Interviewer: The target is a DUF2922 domain-containing protein from Eubacteriales: MMKRLQMKFKCEDGKAYNMSLQNPKDGILAKDVKDAFNTILEKKLIVNKDGSEVNALEGAKIITTTTEVLF

The starting nanobody, numbered sequentially along its chain, is: DVQLVESGGGSVQAGGSLRLSCAASGRTSSILIMAWFRQAPGKEREFVVAIVLFLGFASYADSVKGRFTISVDNAKDTVYLQMNSLKPEDTAVYYCAAWVKREGRSKLDDYWGLGTQVTVSS

Backbone model:
């Protein structure tokens, strides 16, 4: 079972930026993700992509991939 | 509450390496973010790196990317900052910071260590 956290950010220039993190810990709470990234954005603790400053987290989801081997 | 104690500072020649430690105690299971900041004399405190502990997501300031690496020892509630290829511009007091979740609230509380001096000579 493989999990990734996919996050969608909005930059100050109006463009969208998507980020995926592999293998997030189990039991992640939506509130903790929101609170952590809101703090990161407020305190300017994030790397800017291509010089554009990220200014909002618009969404986050956990994607789970399961592989069943038939033979 | 959370207490943070930095160690590992010192003096090195340009091109050298140092490893800083930040040991956390208290309500450590409530820490969501740990970070390093630095402040040179006469300058404002500057962001160096942050990590979201429950994700392993790290974000570095451009000035240190590729040279500095943050890591975590969950068993000891300690984060490390490996600083390689040091430059005189890296000379500063380095502060460890933590953002801690509050029951029933969205804003996190921040806690800071007292800092450790890093000096890089030419």

Designer: Every structure and effect on binding described here comes from computation, not experiment.

Interviewer: If I introduce W99Y in the binder's CDR3, does binding go down?

Designer: No, it is predicted to hold steady. Tyrosine keeps tryptophan's contacts with target T39 and L45 and adds K43, while binder K107 gains a salt bridge to target E42. Either ring seems adequate, and W99 stays.

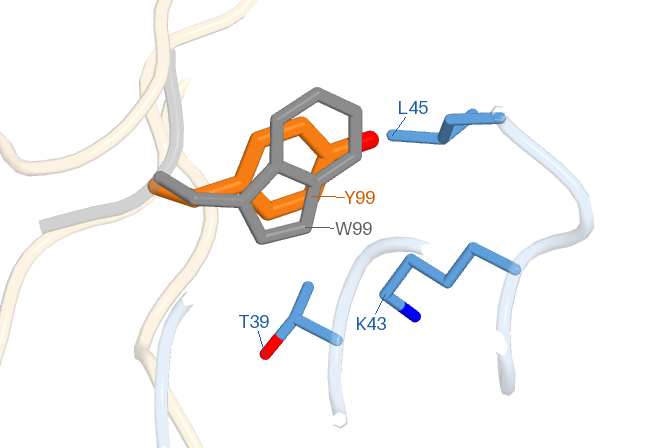
W99Y beside target T39, K43 and L45, with the old side chain gray, the new one orange and target residues blue. In every panel, a dashed line is a polar contact in that particular model; the text counts only contacts that most of the models share.

Interviewer: Could F57H, in CDR2, weaken the interaction?

Designer: Yes, it is expected to. Histidine still meets target M19 and L21 but loses F37. Although binder F54 and L55 gain contacts, this hydrophobic patch probably prefers the less polar phenylalanine, which stays.

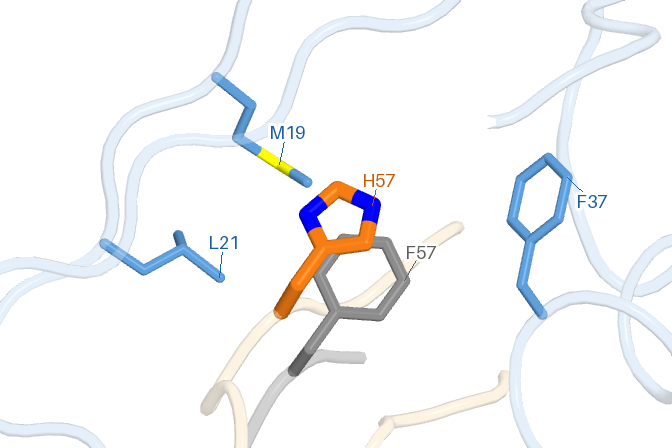
F57H with target M19, L21 and F37.

Interviewer: Is R105I, in CDR3, a gain-of-affinity replacement?

Designer: No, predicted affinity is about unchanged, so R105 remains. Both residues hydrogen-bond to target K31 through their backbone, which may explain why the side chain matters little.

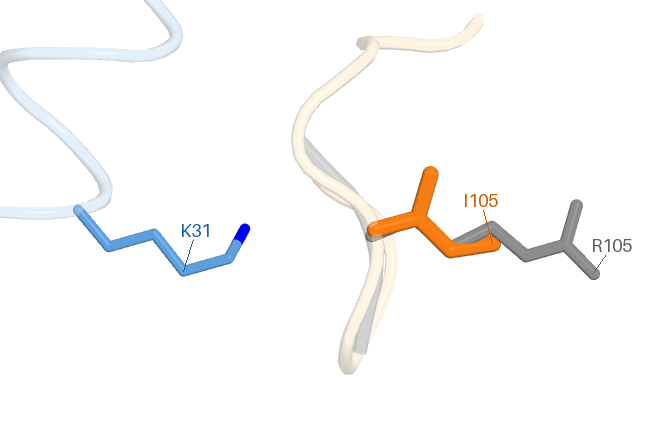
R105I with target K31.

Interviewer: Could you say whether D110E, in CDR3, is favorable for binding?

Designer: It is predicted to be favorable. Aspartate has no steady target contact, whereas glutamate forms a salt bridge with target K43. The extra methylene probably brings the charge within reach. E110 enters the working design.

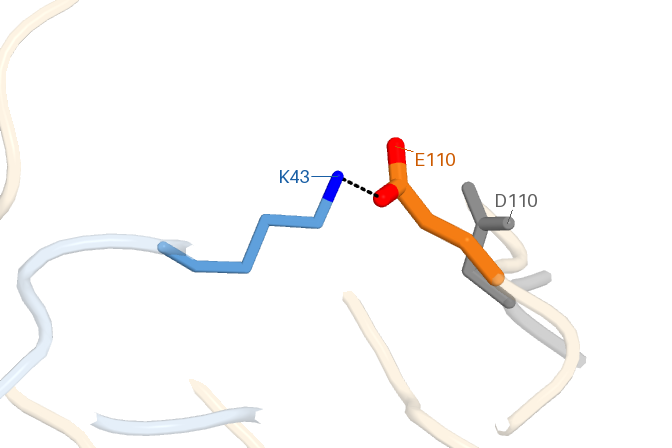
D110E with target K43.

Interviewer: Suppose L32M is introduced into CDR1. What happens to binding?

Designer: It is predicted to improve, and M32 is carried forward. Methionine keeps leucine's contact with target D32 but gives up A36. Meanwhile, binder V52 gains target I40, and binder F54 loses target I28. This mixed exchange doesn't clearly explain the gain.

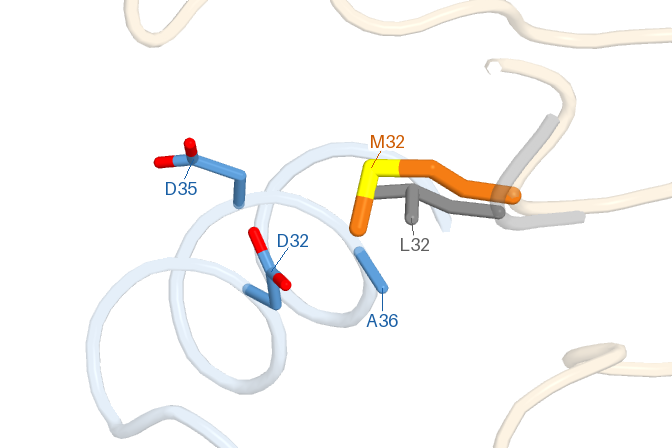
L32M with target D32, D35 and A36.

Interviewer: If I put K101R into CDR3, does binding drop?

Designer: No, computed binding stays level. Arginine keeps the salt bridge to target D32 and adds one to D35, but also approaches the target's positive K31. Attraction and repulsion may cancel. The working design keeps lysine.

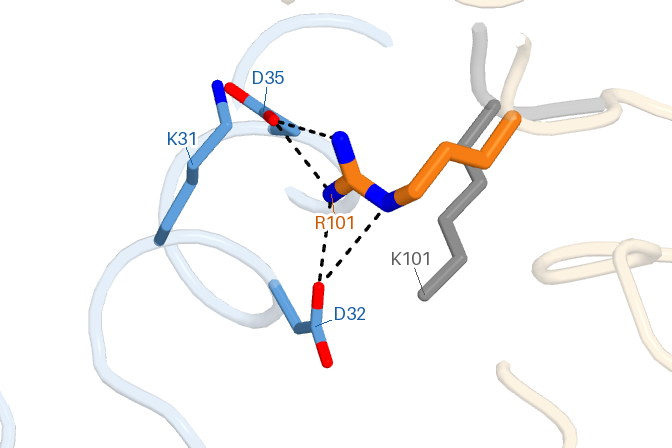
K101R with target K31, D32 and D35.

Interviewer: Could S59M, in CDR2, weaken the interaction?

Designer: Unlikely; it is modelled as similar. Serine hydrogen-bonds to the backbone of target L45 and V47 and touches I46. Methionine instead lies against target I40, while binder A50, V52 and W99 each lose a contact. The new hydrophobic packing may only offset those losses, and it isn't adopted.

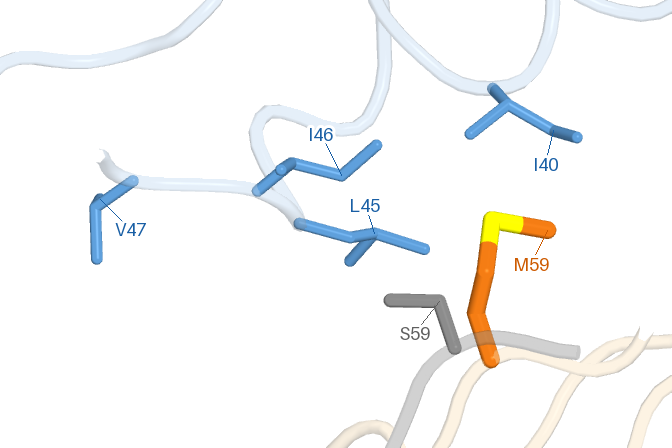
S59M with target I40, L45, I46 and V47.

Interviewer: Does A50I, also in CDR2, raise affinity?

Designer: No, predicted affinity hardly moves. The side chain switches from target L45 to I40, while binder F37, V52 and S59 each lose an interaction. The added bulk seems just to redistribute contacts, so alanine stays.

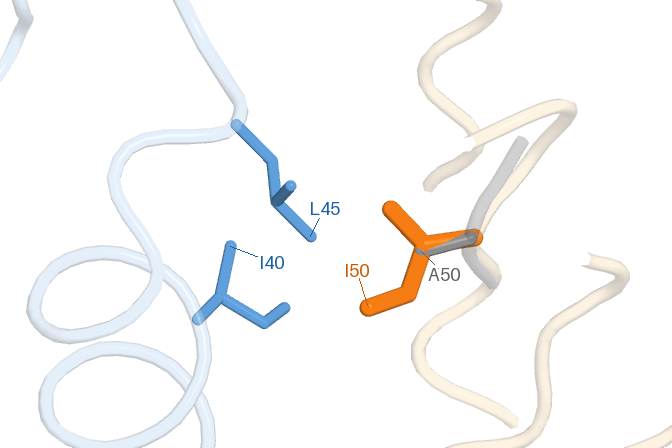
A50I with target I40 and L45.

Interviewer: Is L55I, in the same loop, a favorable change?

Designer: No, the prediction is unfavorable, and leucine remains. Isoleucine retains target L5, L21, I28 and F37 and adds M7, with further gains at binder F54 and K107. The contacts don't explain the decline, though branching nearer the backbone might fit less comfortably.

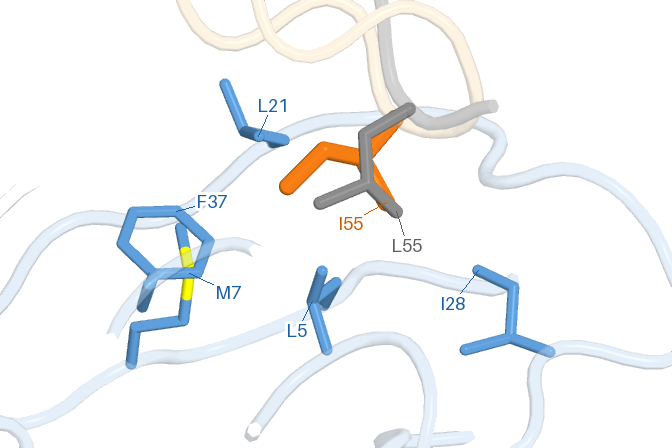
L55I with target L5, M7, L21, I28 and F37.

Interviewer: Suppose this round brings I33L into CDR1. What happens?

Designer: Binding is expected to weaken. Isoleucine rests against A36, T39 and I40 on the target's helix. Leucine loses A36, and binder V52 loses target I40. Isoleucine's shape apparently suits the helix better, so it stays.

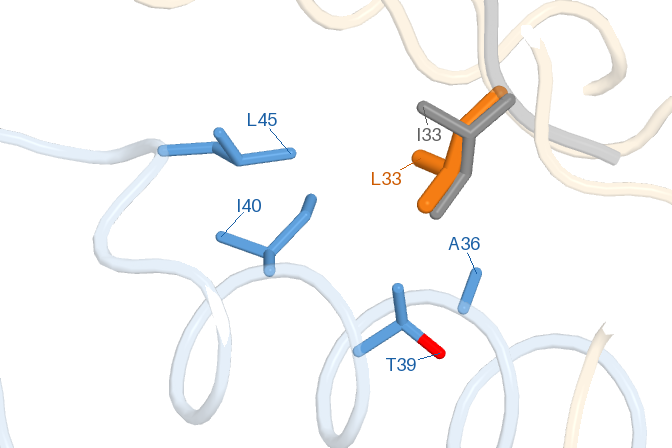
I33L with target A36, T39, I40 and L45.

Interviewer: If I introduce V52K in CDR2, does binding go down?

Designer: Yes, predicted binding drops sharply. Valine sits against target F37 and I40, but with lysine the binder has no reliably modelled placement. Burying a charge among those hydrophobic residues is a plausible cause. Valine is kept.

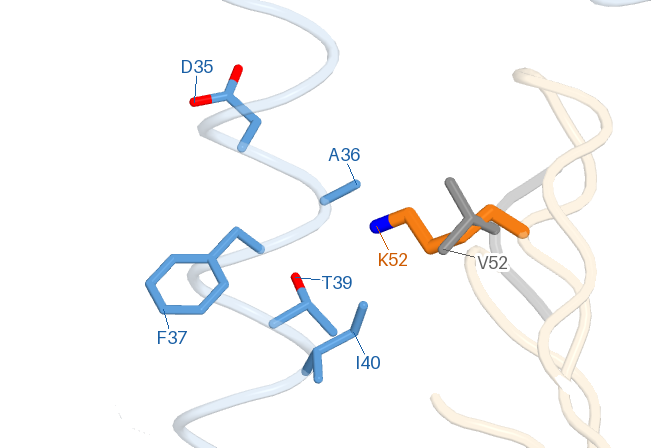
V52K with target D35, A36, F37, T39 and I40.

Interviewer: Could W99L, back in CDR3, weaken the interaction?

Designer: Yes, that is the prediction, so tryptophan stays. In the working design it touches target T39, K43 and L45. Leucine reaches only K43, and binder V52 loses target F37. Since tyrosine is tolerated in the earlier round, a broad aromatic ring seems to matter.

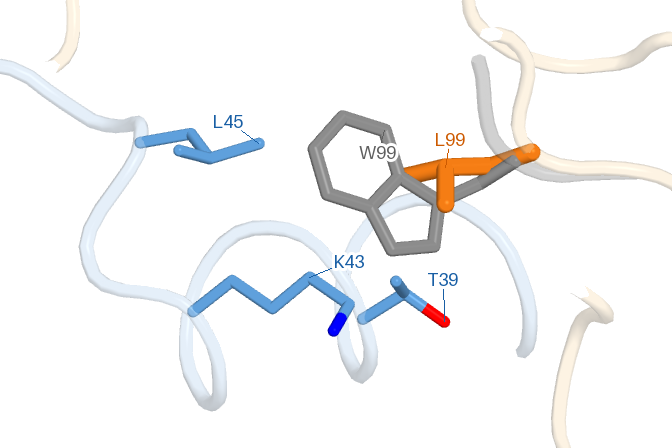
W99L with target T39, K43 and L45.

Interviewer: Is S59L, in CDR2, a gain-of-affinity replacement?

Designer: Yes, predicted affinity improves, and L59 joins the working design. Leucine trades serine's hydrogen bonds for packing against target L45 alongside I46, although binder F37, A50 and V52 each lose a contact. Methionine meets target I40 instead and brings no gain, so shape probably matters as well as hydrophobicity.

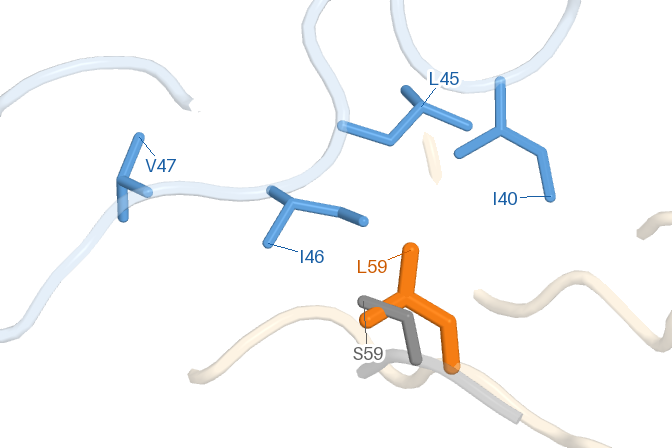
S59L with target I40, L45, I46 and V47.

Interviewer: Would you call V52I, in the same loop, favorable?

Designer: It is predicted to be neutral. Valine now only grazes target A36, F37 and I40, while the larger isoleucine settles against all three. The patch seems to tolerate extra hydrophobic bulk without rewarding it, and valine remains.

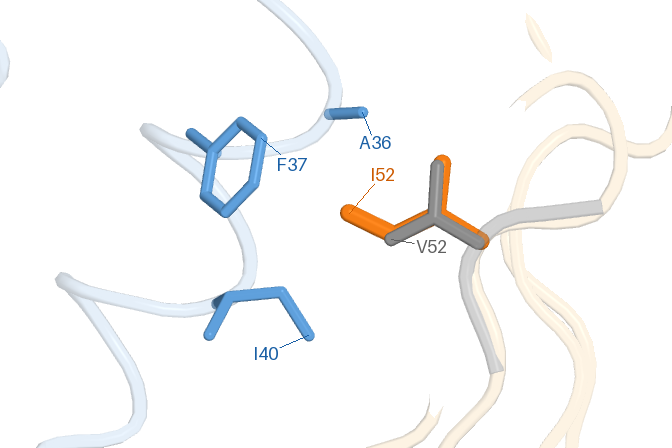
V52I with target A36, F37 and I40.

Interviewer: Suppose L108K goes into CDR3. What happens to binding?

Designer: Little change is expected. Leucine touches target D35 and T39, whereas lysine finds no steady partner. Contacts also shift at binder M32, V52, F54, F57 and L59, perhaps compensating overall. The working design keeps leucine.

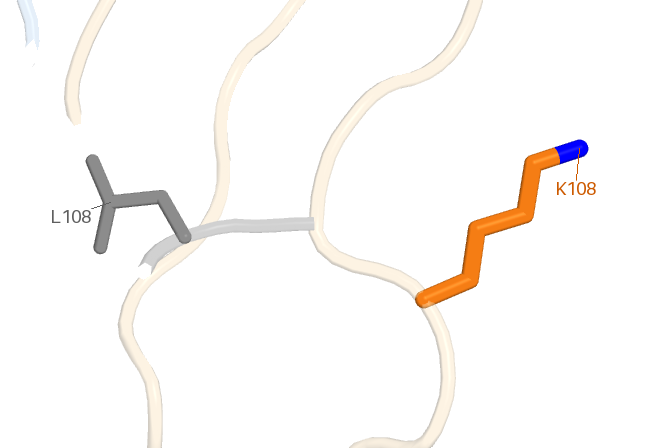
L108K, with the old binder laid onto the new pose and no target residue close enough to draw.

Interviewer: If I introduce K107R next door, does binding fall?

Designer: No, it holds steady in the prediction. Lysine only brushes target E42, while arginine forms a salt bridge with it. The cost of drawing those charges away from water may offset their attraction. Lysine stays.

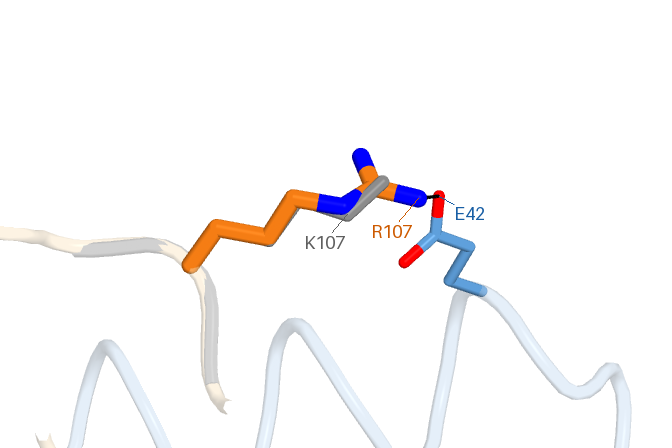
K107R with target E42.

Interviewer: Which design comes out best overall?

Designer: The one carrying D110E, L32M and S59L. Its interface is confidently modelled, and it is predicted to bind far better than the start: DVQLVESGGGSVQAGGSLRLSCAASGRTSSIMIMAWFRQAPGKEREFVVAIVLFLGFALYADSVKGRFTISVDNAKDTVYLQMNSLKPEDTAVYYCAAWVKREGRSKLDEYWGLGTQVTVSS

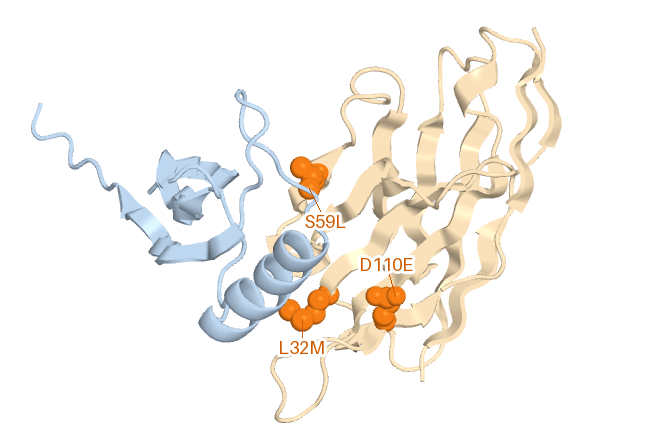
The whole final complex, with the target pale blue, the binder pale orange and the side chains from L32M, S59L and D110E as orange spheres.

Interviewer: What does this target want from a binder?

Designer: The predictions favor a well-fitted hydrophobic center. Binder I33 and F54 lie along the target's helix around A36, while binder L55 and F57 cover target F37 and nearby strand residues. They also favor methionine at binder position 32, leucine at 59 against target L45 and I46, and an aromatic ring at 99.

Around that center, they favor glutamate at binder position 110, long enough to reach target K43, and accept lysine or arginine at 101, opposite target D32. Binder positions 50, 105, 107 and 108 tolerate the replacements tried.

They argue against lysine at binder position 52, where valine or isoleucine fits, and against histidine at 57 or leucine at 99. Even exchanging leucine and isoleucine at 33 or 55 costs predicted affinity, so side-chain shape deserves as much care as chemistry.